# A nanobody against a PqqD family protein

The target is a PqqD family protein from Nocardiaceae, or possibly one domain of it. Its binding site combines a strand with an adjoining helical surface.

Target sequence: MQLRSQDLAVSQLDDETVLLDLRKSSYISIKGSGVELVRLLSDNRSETDLVSALVAKFDVGEAQAATDVRQFLDGMRDRGLLDE

Starting nanobody: QVQLVESGGGLVQAGGSLRLSCAASGNLGSVNIYGWYRQTPGSQRELVATIYSRYGNFAGNTNYVDSVKGRFTISGDNAKNTVYLQMSSLKPEDTAVYYCNLEEREEGARFSFDYWGQGTQVTVSS

The two are predicted to dock like this:
Amino acid sequence: MQLRSQDLAVSQLDDETVLLDLRKSSYISIKGSGVELVRLLSDNRSETDLVSALVAKFDVGEAQAATDVRQFLDGMRDRGLLDE
Amino acid sequence: QVQLVESGGGLVQAGGSLRLSCAASGNLGSVNIYGWYRQTPGSQRELVATIYSRYGNFAGNTNYVDSVKGRFTISGDNAKNTVYLQMSSLKPEDTAVYYCNLEEREEGARFSFDYWGQGTQVTVSS
């Protein structure tokens, strides 16, 4: 899975990532661990890749990282922001 | 998808009152922080007030910037997913575009999604 390649502009700021959804003429700001997850999803990644990255970068256990990744991906899917 | 619809802006004389509304629709997370921000030309957006909501219930956890304390009140309507900014004793320096912000997350999540409305103009004449 990866970020939607079409009609989506990404801007990386210090502690947030801004996604401009050109289909809806709206934007979303992502904060926290989601900044790293969006960065990784510039390439095709598995859910396991994302979990491992959160465990490696943040002081978080694997179970919590897995929950965060699942909830984040569901949020991205609900918004039509993923290519799978 | 989440959408924010702002209303209630306009022209008012100093000392007057306005009530801004921000209606949220779509699938909301379990924890939501609504904020009103304002912006004048050539400046960054400034926080005005926030209100906390958990599982669709506004808990009365509110915060205000000092310049509006005692004059502005933020509140929420649980049934409508709508947040209000009651502005009283308005001053010319309150003139700005007012934006609704929603910070949305699931409980315990270490990330959030933030949404912004399109803004509503408030103009306070002297």

All structures and changes in binding here are computational predictions, unconfirmed by experiment. Numbering is sequential along each chain and follows no antibody scheme.

The nanobody's CDR3 loop pairs backbone to backbone with the target's S29, K31 and S33. The binder's F111 rests against the target's D68, Q71 and F72, and its F113 against I28, I30, F72, G75, M76 and R79. Every edit is to the binder, and each candidate is compared with the parent sequence, the best design so far.

## The CDR3 strand

True or false: S to P at position 112 with F to L at position 113 weakens predicted binding.

Result: True, and no reliable complex is modelled. The binder's S112 pairs with the backbone of target K31, but proline has no amide hydrogen to donate. Leucine is also smaller than the ring it replaces. Either edit could be responsible.

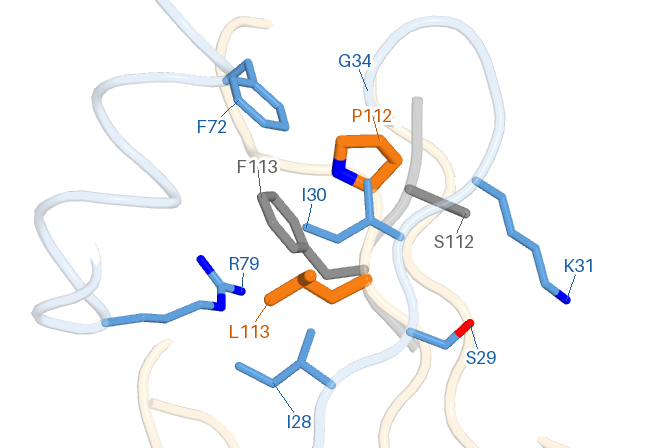
F to L at 113 and S to P at 112, overlaid on the parent's pose near target I30, K31 and F72, with old side chains gray, new ones orange and target residues blue. Each close-up shows one of several predicted models, with close polar atoms joined by dashes; the text counts only contacts that most of the models share.

Does predicted binding go up, down or stay flat with G to Y at position 108, S to P at position 112 and D to Y at position 114?

Result: Down, without a dependable pose. Proline again may interrupt strand pairing. Tyrosine at 114 cannot keep the salt bridge to target K31, and at 108 it adds bulk where glycine only grazes target Q64 and D68.

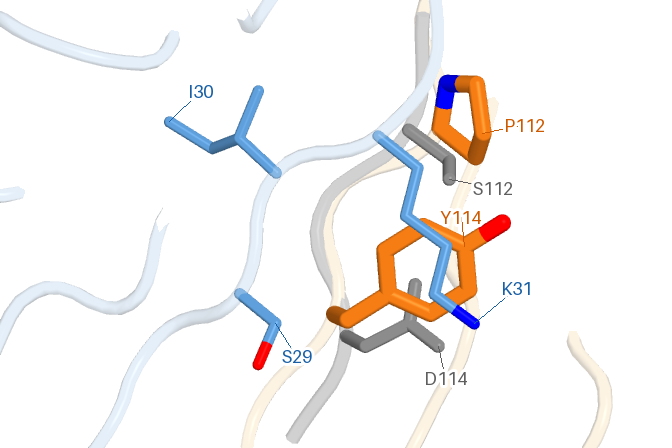
D to Y at 114 and S to P at 112, beside target S29, I30 and K31.

Do F to L at positions 111 and 113, with D to E at position 114, give the target a stronger predicted partner?

Result: No, a weaker one, with no settled pose. Glutamate keeps the charge facing target K31, though with a longer reach. Both rings touching target F72 disappear, so leucine may cover this surface too poorly.

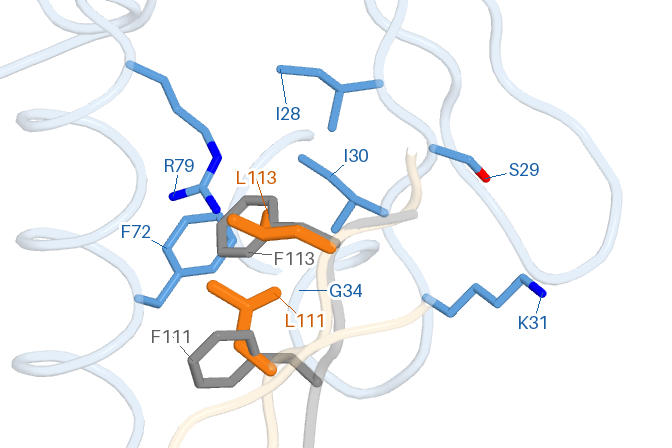
F to L at 111 and 113, overlaid on the parent's pose near target I28, I30 and F72.

Is a better binder predicted from A to L at position 109, F to D at position 111 and D to N at position 114?

Result: No, a poorer one, whose placement is uncertain. Aspartate at 111 swaps a ring for a negative charge where the parent meets target D68, a plausible repulsion. Asparagine removes the charge facing target K31, and leucine enlarges a residue that only skims target D68 and Q71.

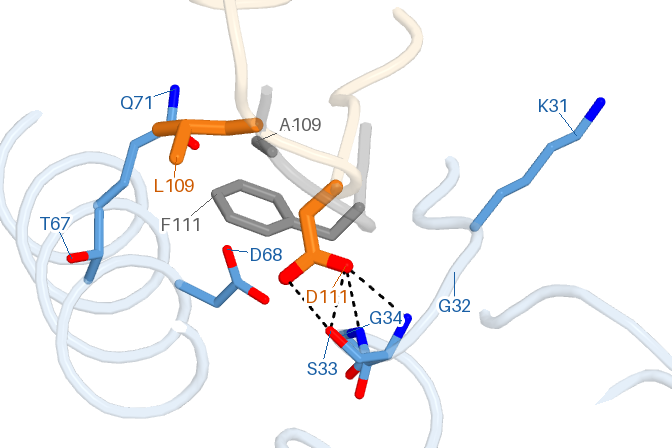
F to D at 111 and A to L at 109, near target S33, D68 and Q71.

## Around target K31 and S33

Is binding predicted to be tighter or looser with Y to V at position 52 and R to M at position 110?

Result: Much tighter, and this becomes the parent sequence. Position 52, in CDR2, has no lasting target contact either way. The binder's R110 hydrogen-bonds to target S33 and touches V60. Methionine keeps these contacts, adds packing against S33, F58, Q64 and D68, and gains a backbone hydrogen bond with D68. A flexible, uncharged chain plausibly suits this partly hydrophobic patch, although neither edit is tested alone.

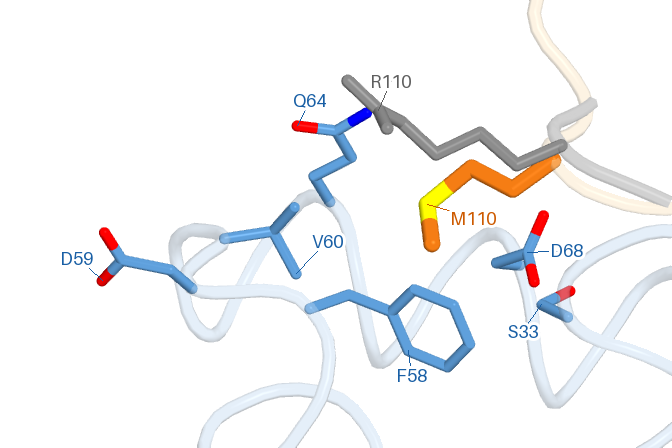
R to M at 110, among target S33, F58, V60, Q64 and D68.

True or false: predicted binding weakens with M to R at position 110, S to V at position 112 and D to T at position 114.

Result: True, by a wide margin. Arginine loses the packing against target S33, F58 and Q64. Valine adds contact with target K31, while threonine gives up its salt bridge, which the binder's E103 takes over. The loss is consistent with a preference for methionine at 110.

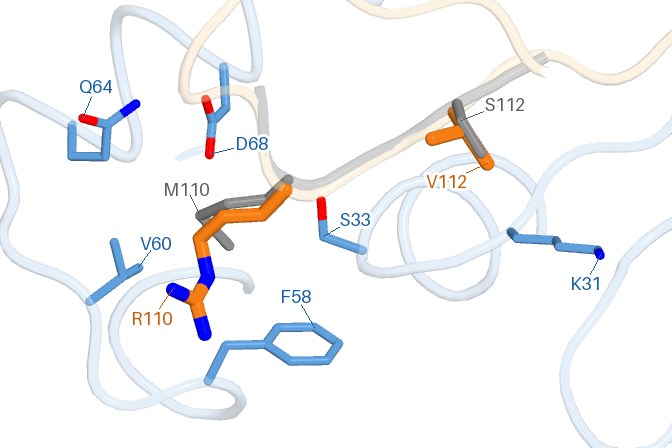
M to R at 110 and S to V at 112, near target K31, S33, F58 and V60.

Up, down or flat: what does S to A at position 112 do to predicted binding?

Result: Flat, so the parent stays. Both residues pair with target K31 through the backbone, suggesting that the serine hydroxyl contributes little.

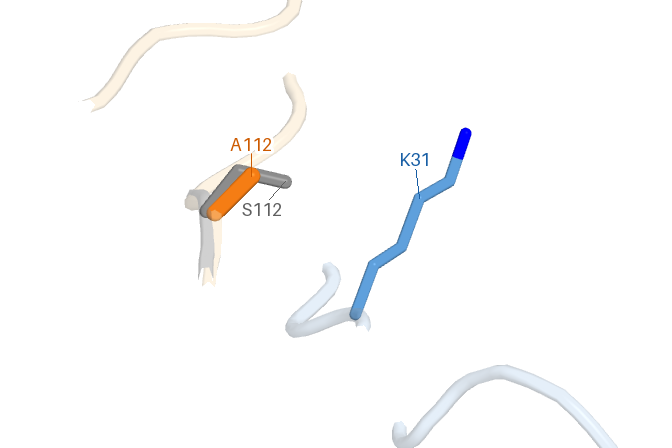
S to A at 112, beside target K31.

## The polar flanks of CDR3

Do E to R at position 103, E to M at position 106 and Y to V at position 115 make a stronger predicted partner?

Result: No, a far weaker one, with no credible pose. Arginine brings positive charge near target K31, and methionine replaces a polar contact with target Q71. Valine removes a tyrosine that lies against target I28 and hydrogen-bonds to R79. Their separate effects are unknown.

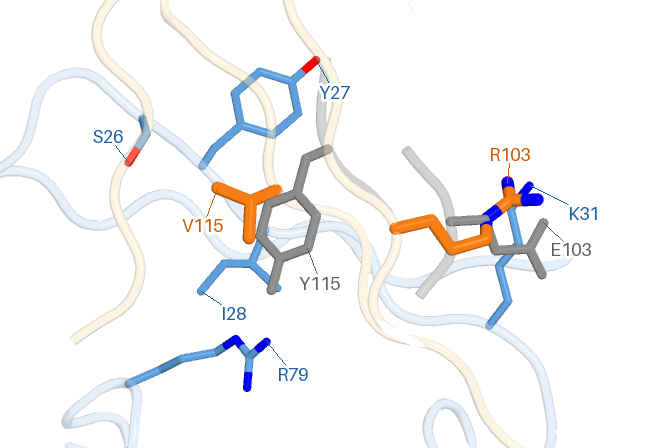
Y to V at 115 and E to R at 103, near target I28, K31 and R79.

Do S to A at position 112, D to S at position 114 and Y to Q at position 115 yield a better predicted binder?

Result: Yes, and all three enter the parent sequence. Backbone pairing with target S29 and K31 survives. Serine removes a negative charge near target E16, and the salt bridge to K31 passes from the binder's D114 to its E103. Glutamine only brushes target Y27, I28 and R79, and the binder's M110 loses contact with target F58 and Q64. Since alanine alone is neutral, the gain probably involves 114 or 115.

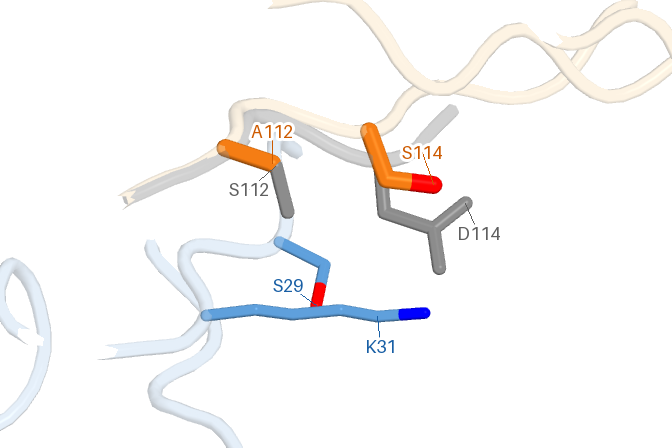
D to S at 114 and S to A at 112, beside target S29 and K31.

## Facing the helices

Tighter or looser: what is predicted for G to R at position 108 with F to M at position 113?

Result: Looser. Arginine gains a backbone hydrogen bond with target Q64, and methionine touches the same target residues as phenylalanine. The binder gains contacts with target D78 and R79 but loses its E103 salt bridge to K31. That loss or the missing ring may matter, but the contacts do not settle it.

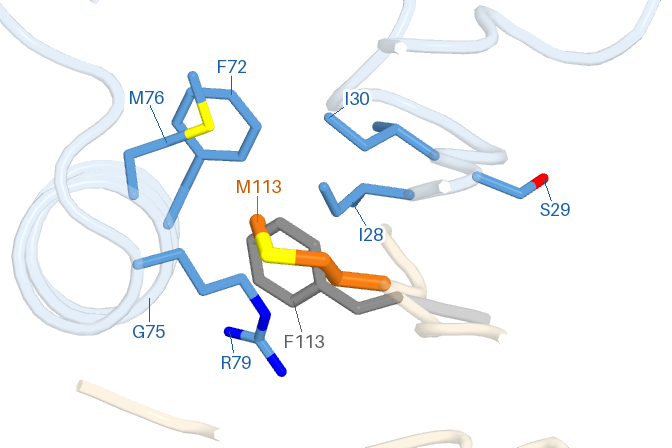
F to M at 113, among target I30, F72, G75, M76 and R79.

True or false: E to T at position 104, M to R at position 110 and Q to Y at position 115 weaken predicted binding.

Result: True, greatly. Threonine loses the salt bridge to target R79, and arginine loses packing against target S33 and D68. Tyrosine recovers its contacts with target I28 and R79, apparently too little to compensate.

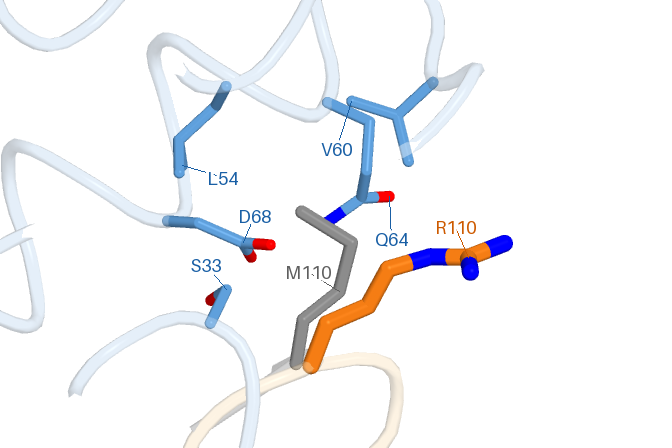
M to R at 110, near target S33, V60 and D68.

Does predicted binding go up, down or stay flat with N to G at position 27, M to I at position 110 and F to H at position 113?

Result: Far down, with no trustworthy pose. Glycine removes the CDR1 side chain that hydrogen-bonds to target D78. Branched isoleucine may fit less easily than methionine beside target V60, and histidine brings polarity to a largely hydrophobic surface.

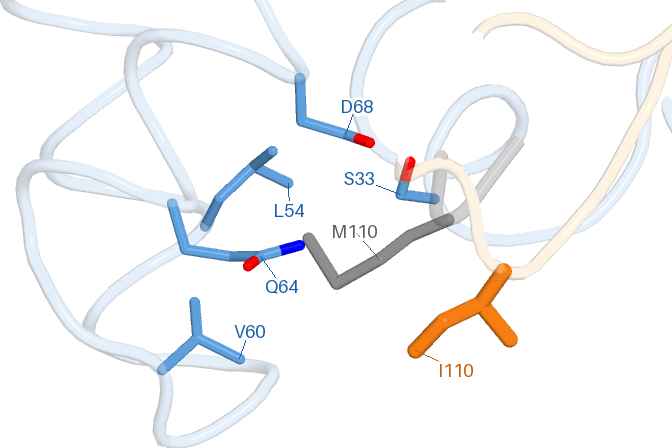
M to I at 110, overlaid on the parent's pose near target S33, V60 and D68.

Does F to S at position 113 give the target a stronger predicted partner?

Result: No, a much weaker one, and no reliable pose emerges. Small, polar serine cannot cover target I30, F72 and M76 as the ring does. This single edit supports reading the binder's F113 as a hydrophobic anchor.

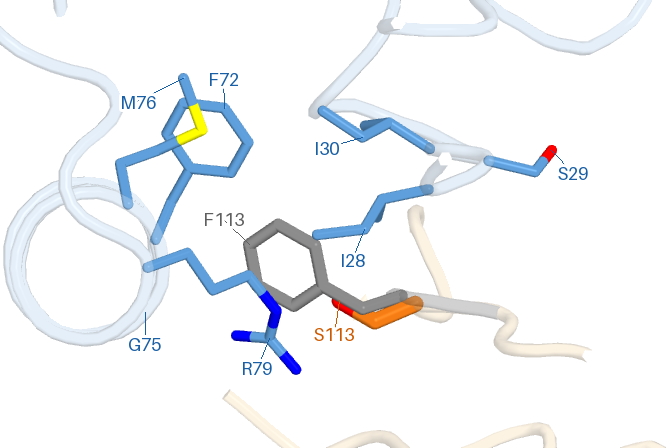
F to S at 113, overlaid on the parent's pose near target I30, F72 and M76.

Is a better binder predicted from F to Y at position 111?

Result: Yes, and it becomes the parent sequence. Tyrosine keeps the packing against target D68, Q71 and F72 and gains a backbone hydrogen bond with S33, while the binder's M110 loses one. The binder's Q1 also packs against target K24, and its Q115 hydrogen-bonds to R79. A ring with a polar tip plausibly suits these mixed surroundings.

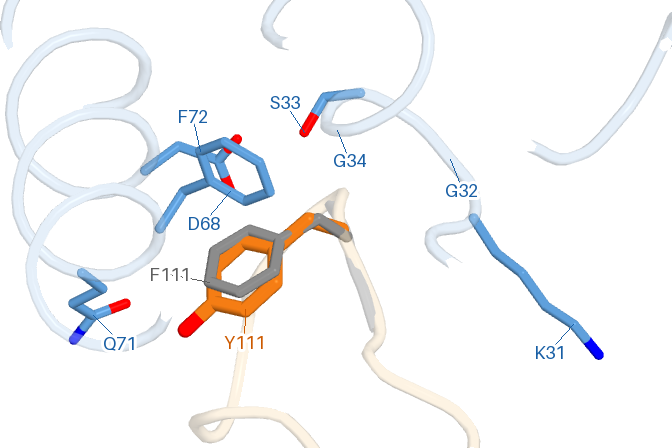
F to Y at 111, near target S33, D68, Q71 and F72.

Is predicted binding tighter or looser with N to Y at position 27, E to Q at position 106 and Y to H at position 111?

Result: Much looser. Tyrosine at 27 loses the hydrogen bond to target D78, while glutamine still touches target Q71. Histidine keeps the ring's packing partners but hydrogen-bonds to target D68 instead of S33. The binder's M110 gains contacts and its F113 loses target I28. The smaller ring and the lost D78 bond are both plausible causes.

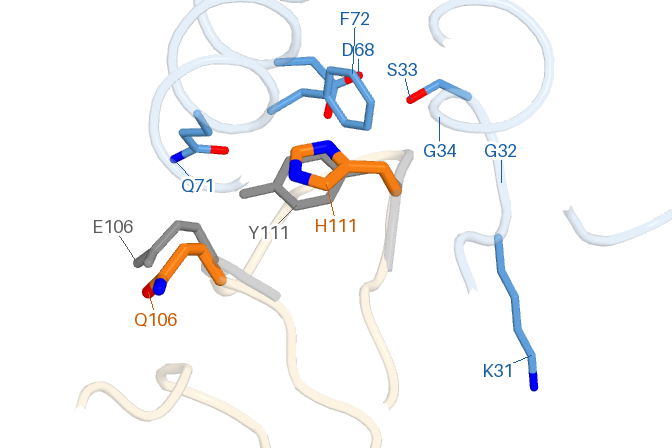
Y to H at 111 and E to Q at 106, near target S33, D68, Q71 and F72.

## Charges around the site

True or false: S to D at position 114 weakens predicted binding.

Result: True. Aspartate keeps the backbone pairing with target S29, packs against S29 and K31, and restores a salt bridge to K31, so these contacts do not explain the decline. Repulsion from target E16, close to this aspartate in earlier models, or the cost of shedding water may outweigh them.

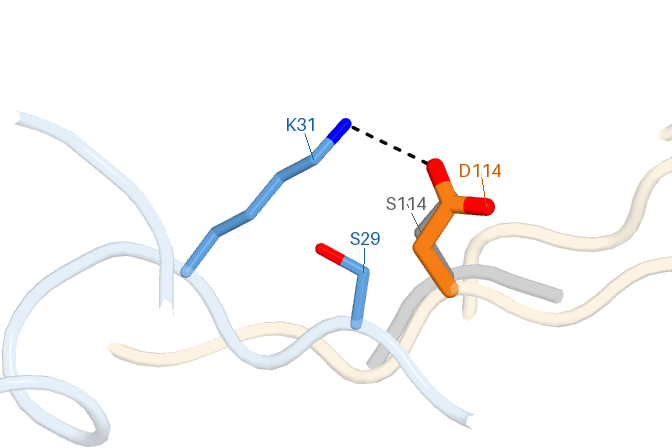
S to D at 114, beside target S29 and K31.

Up, down or flat: what does Y to R at position 111 do to predicted binding?

Result: Sharply down, leaving no dependable pose. Arginine could in principle pair with target D68, but it seems a poor substitute for a broad ring against Q71 and F72.

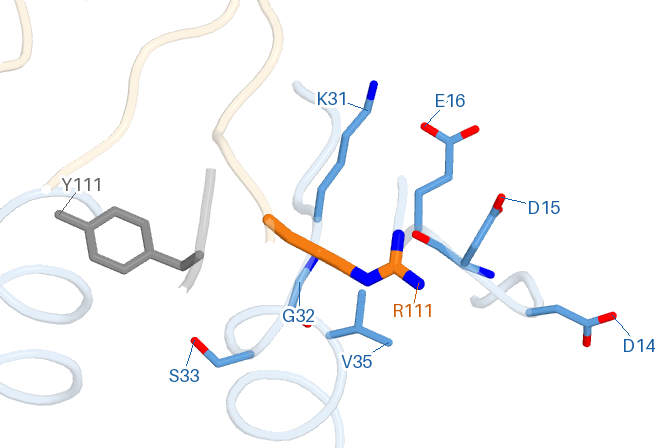
Y to R at 111, overlaid on the parent's pose near target D15, E16, K31 and S33.

Does E to W at position 104 give the target a stronger predicted partner?

Result: No, a far weaker one. Tryptophan reaches target I28 but forfeits the salt bridge to R79, and the binder's F113 also loses contact with R79. The glutamate may help hold that arginine beside the ring.

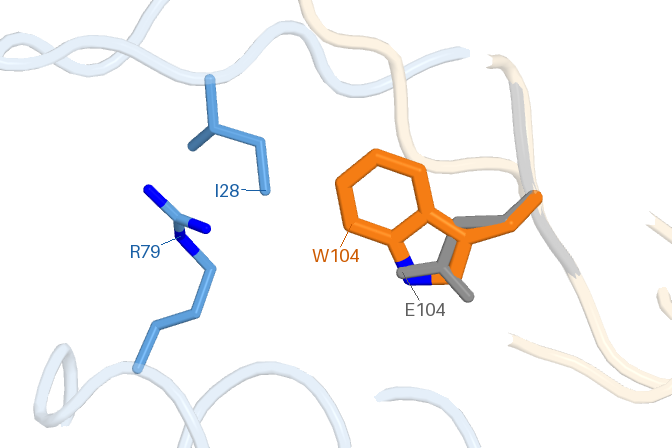
E to W at 104, beside target I28 and R79.

## The whole interface

The best design carries Y to V at position 52, R to M at 110, F to Y at 111, S to A at 112, D to S at 114 and Y to Q at 115. It is predicted to bind far better than the start, with a confidently modelled interface.

Final nanobody: QVQLVESGGGLVQAGGSLRLSCAASGNLGSVNIYGWYRQTPGSQRELVATIVSRYGNFAGNTNYVDSVKGRFTISGDNAKNTVYLQMSSLKPEDTAVYYCNLEEREEGAMYAFSQWGQGTQVTVSS

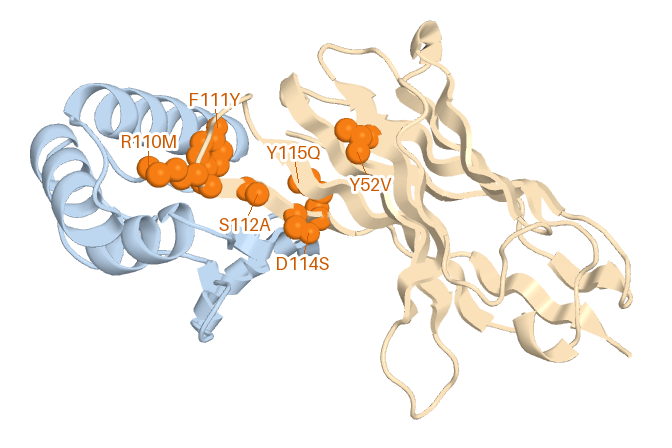
The final complex, with the target pale blue, the binder pale orange and side chains that differ from the start as orange spheres.

The predictions favor a CDR3 that pairs with the target's S29, K31 and S33, using small residues at binder positions 112 and 114: alanine or serine at 112, and serine over aspartate at 114. They favor phenylalanine at 113 against target I30, F72 and M76, tyrosine at 111 against D68, Q71 and F72, and glutamate at 104 opposite R79. Evidence from combined edits also points to methionine at 110 near target V60, glutamate at 103 opposite K31 and asparagine at 27 beside D78.

They disfavor a small polar residue at 113, a charged one at 111, loss of the acid at 104 and, less certainly, proline at 112. Extra contacts alone, even a salt bridge, do not ensure better predicted binding.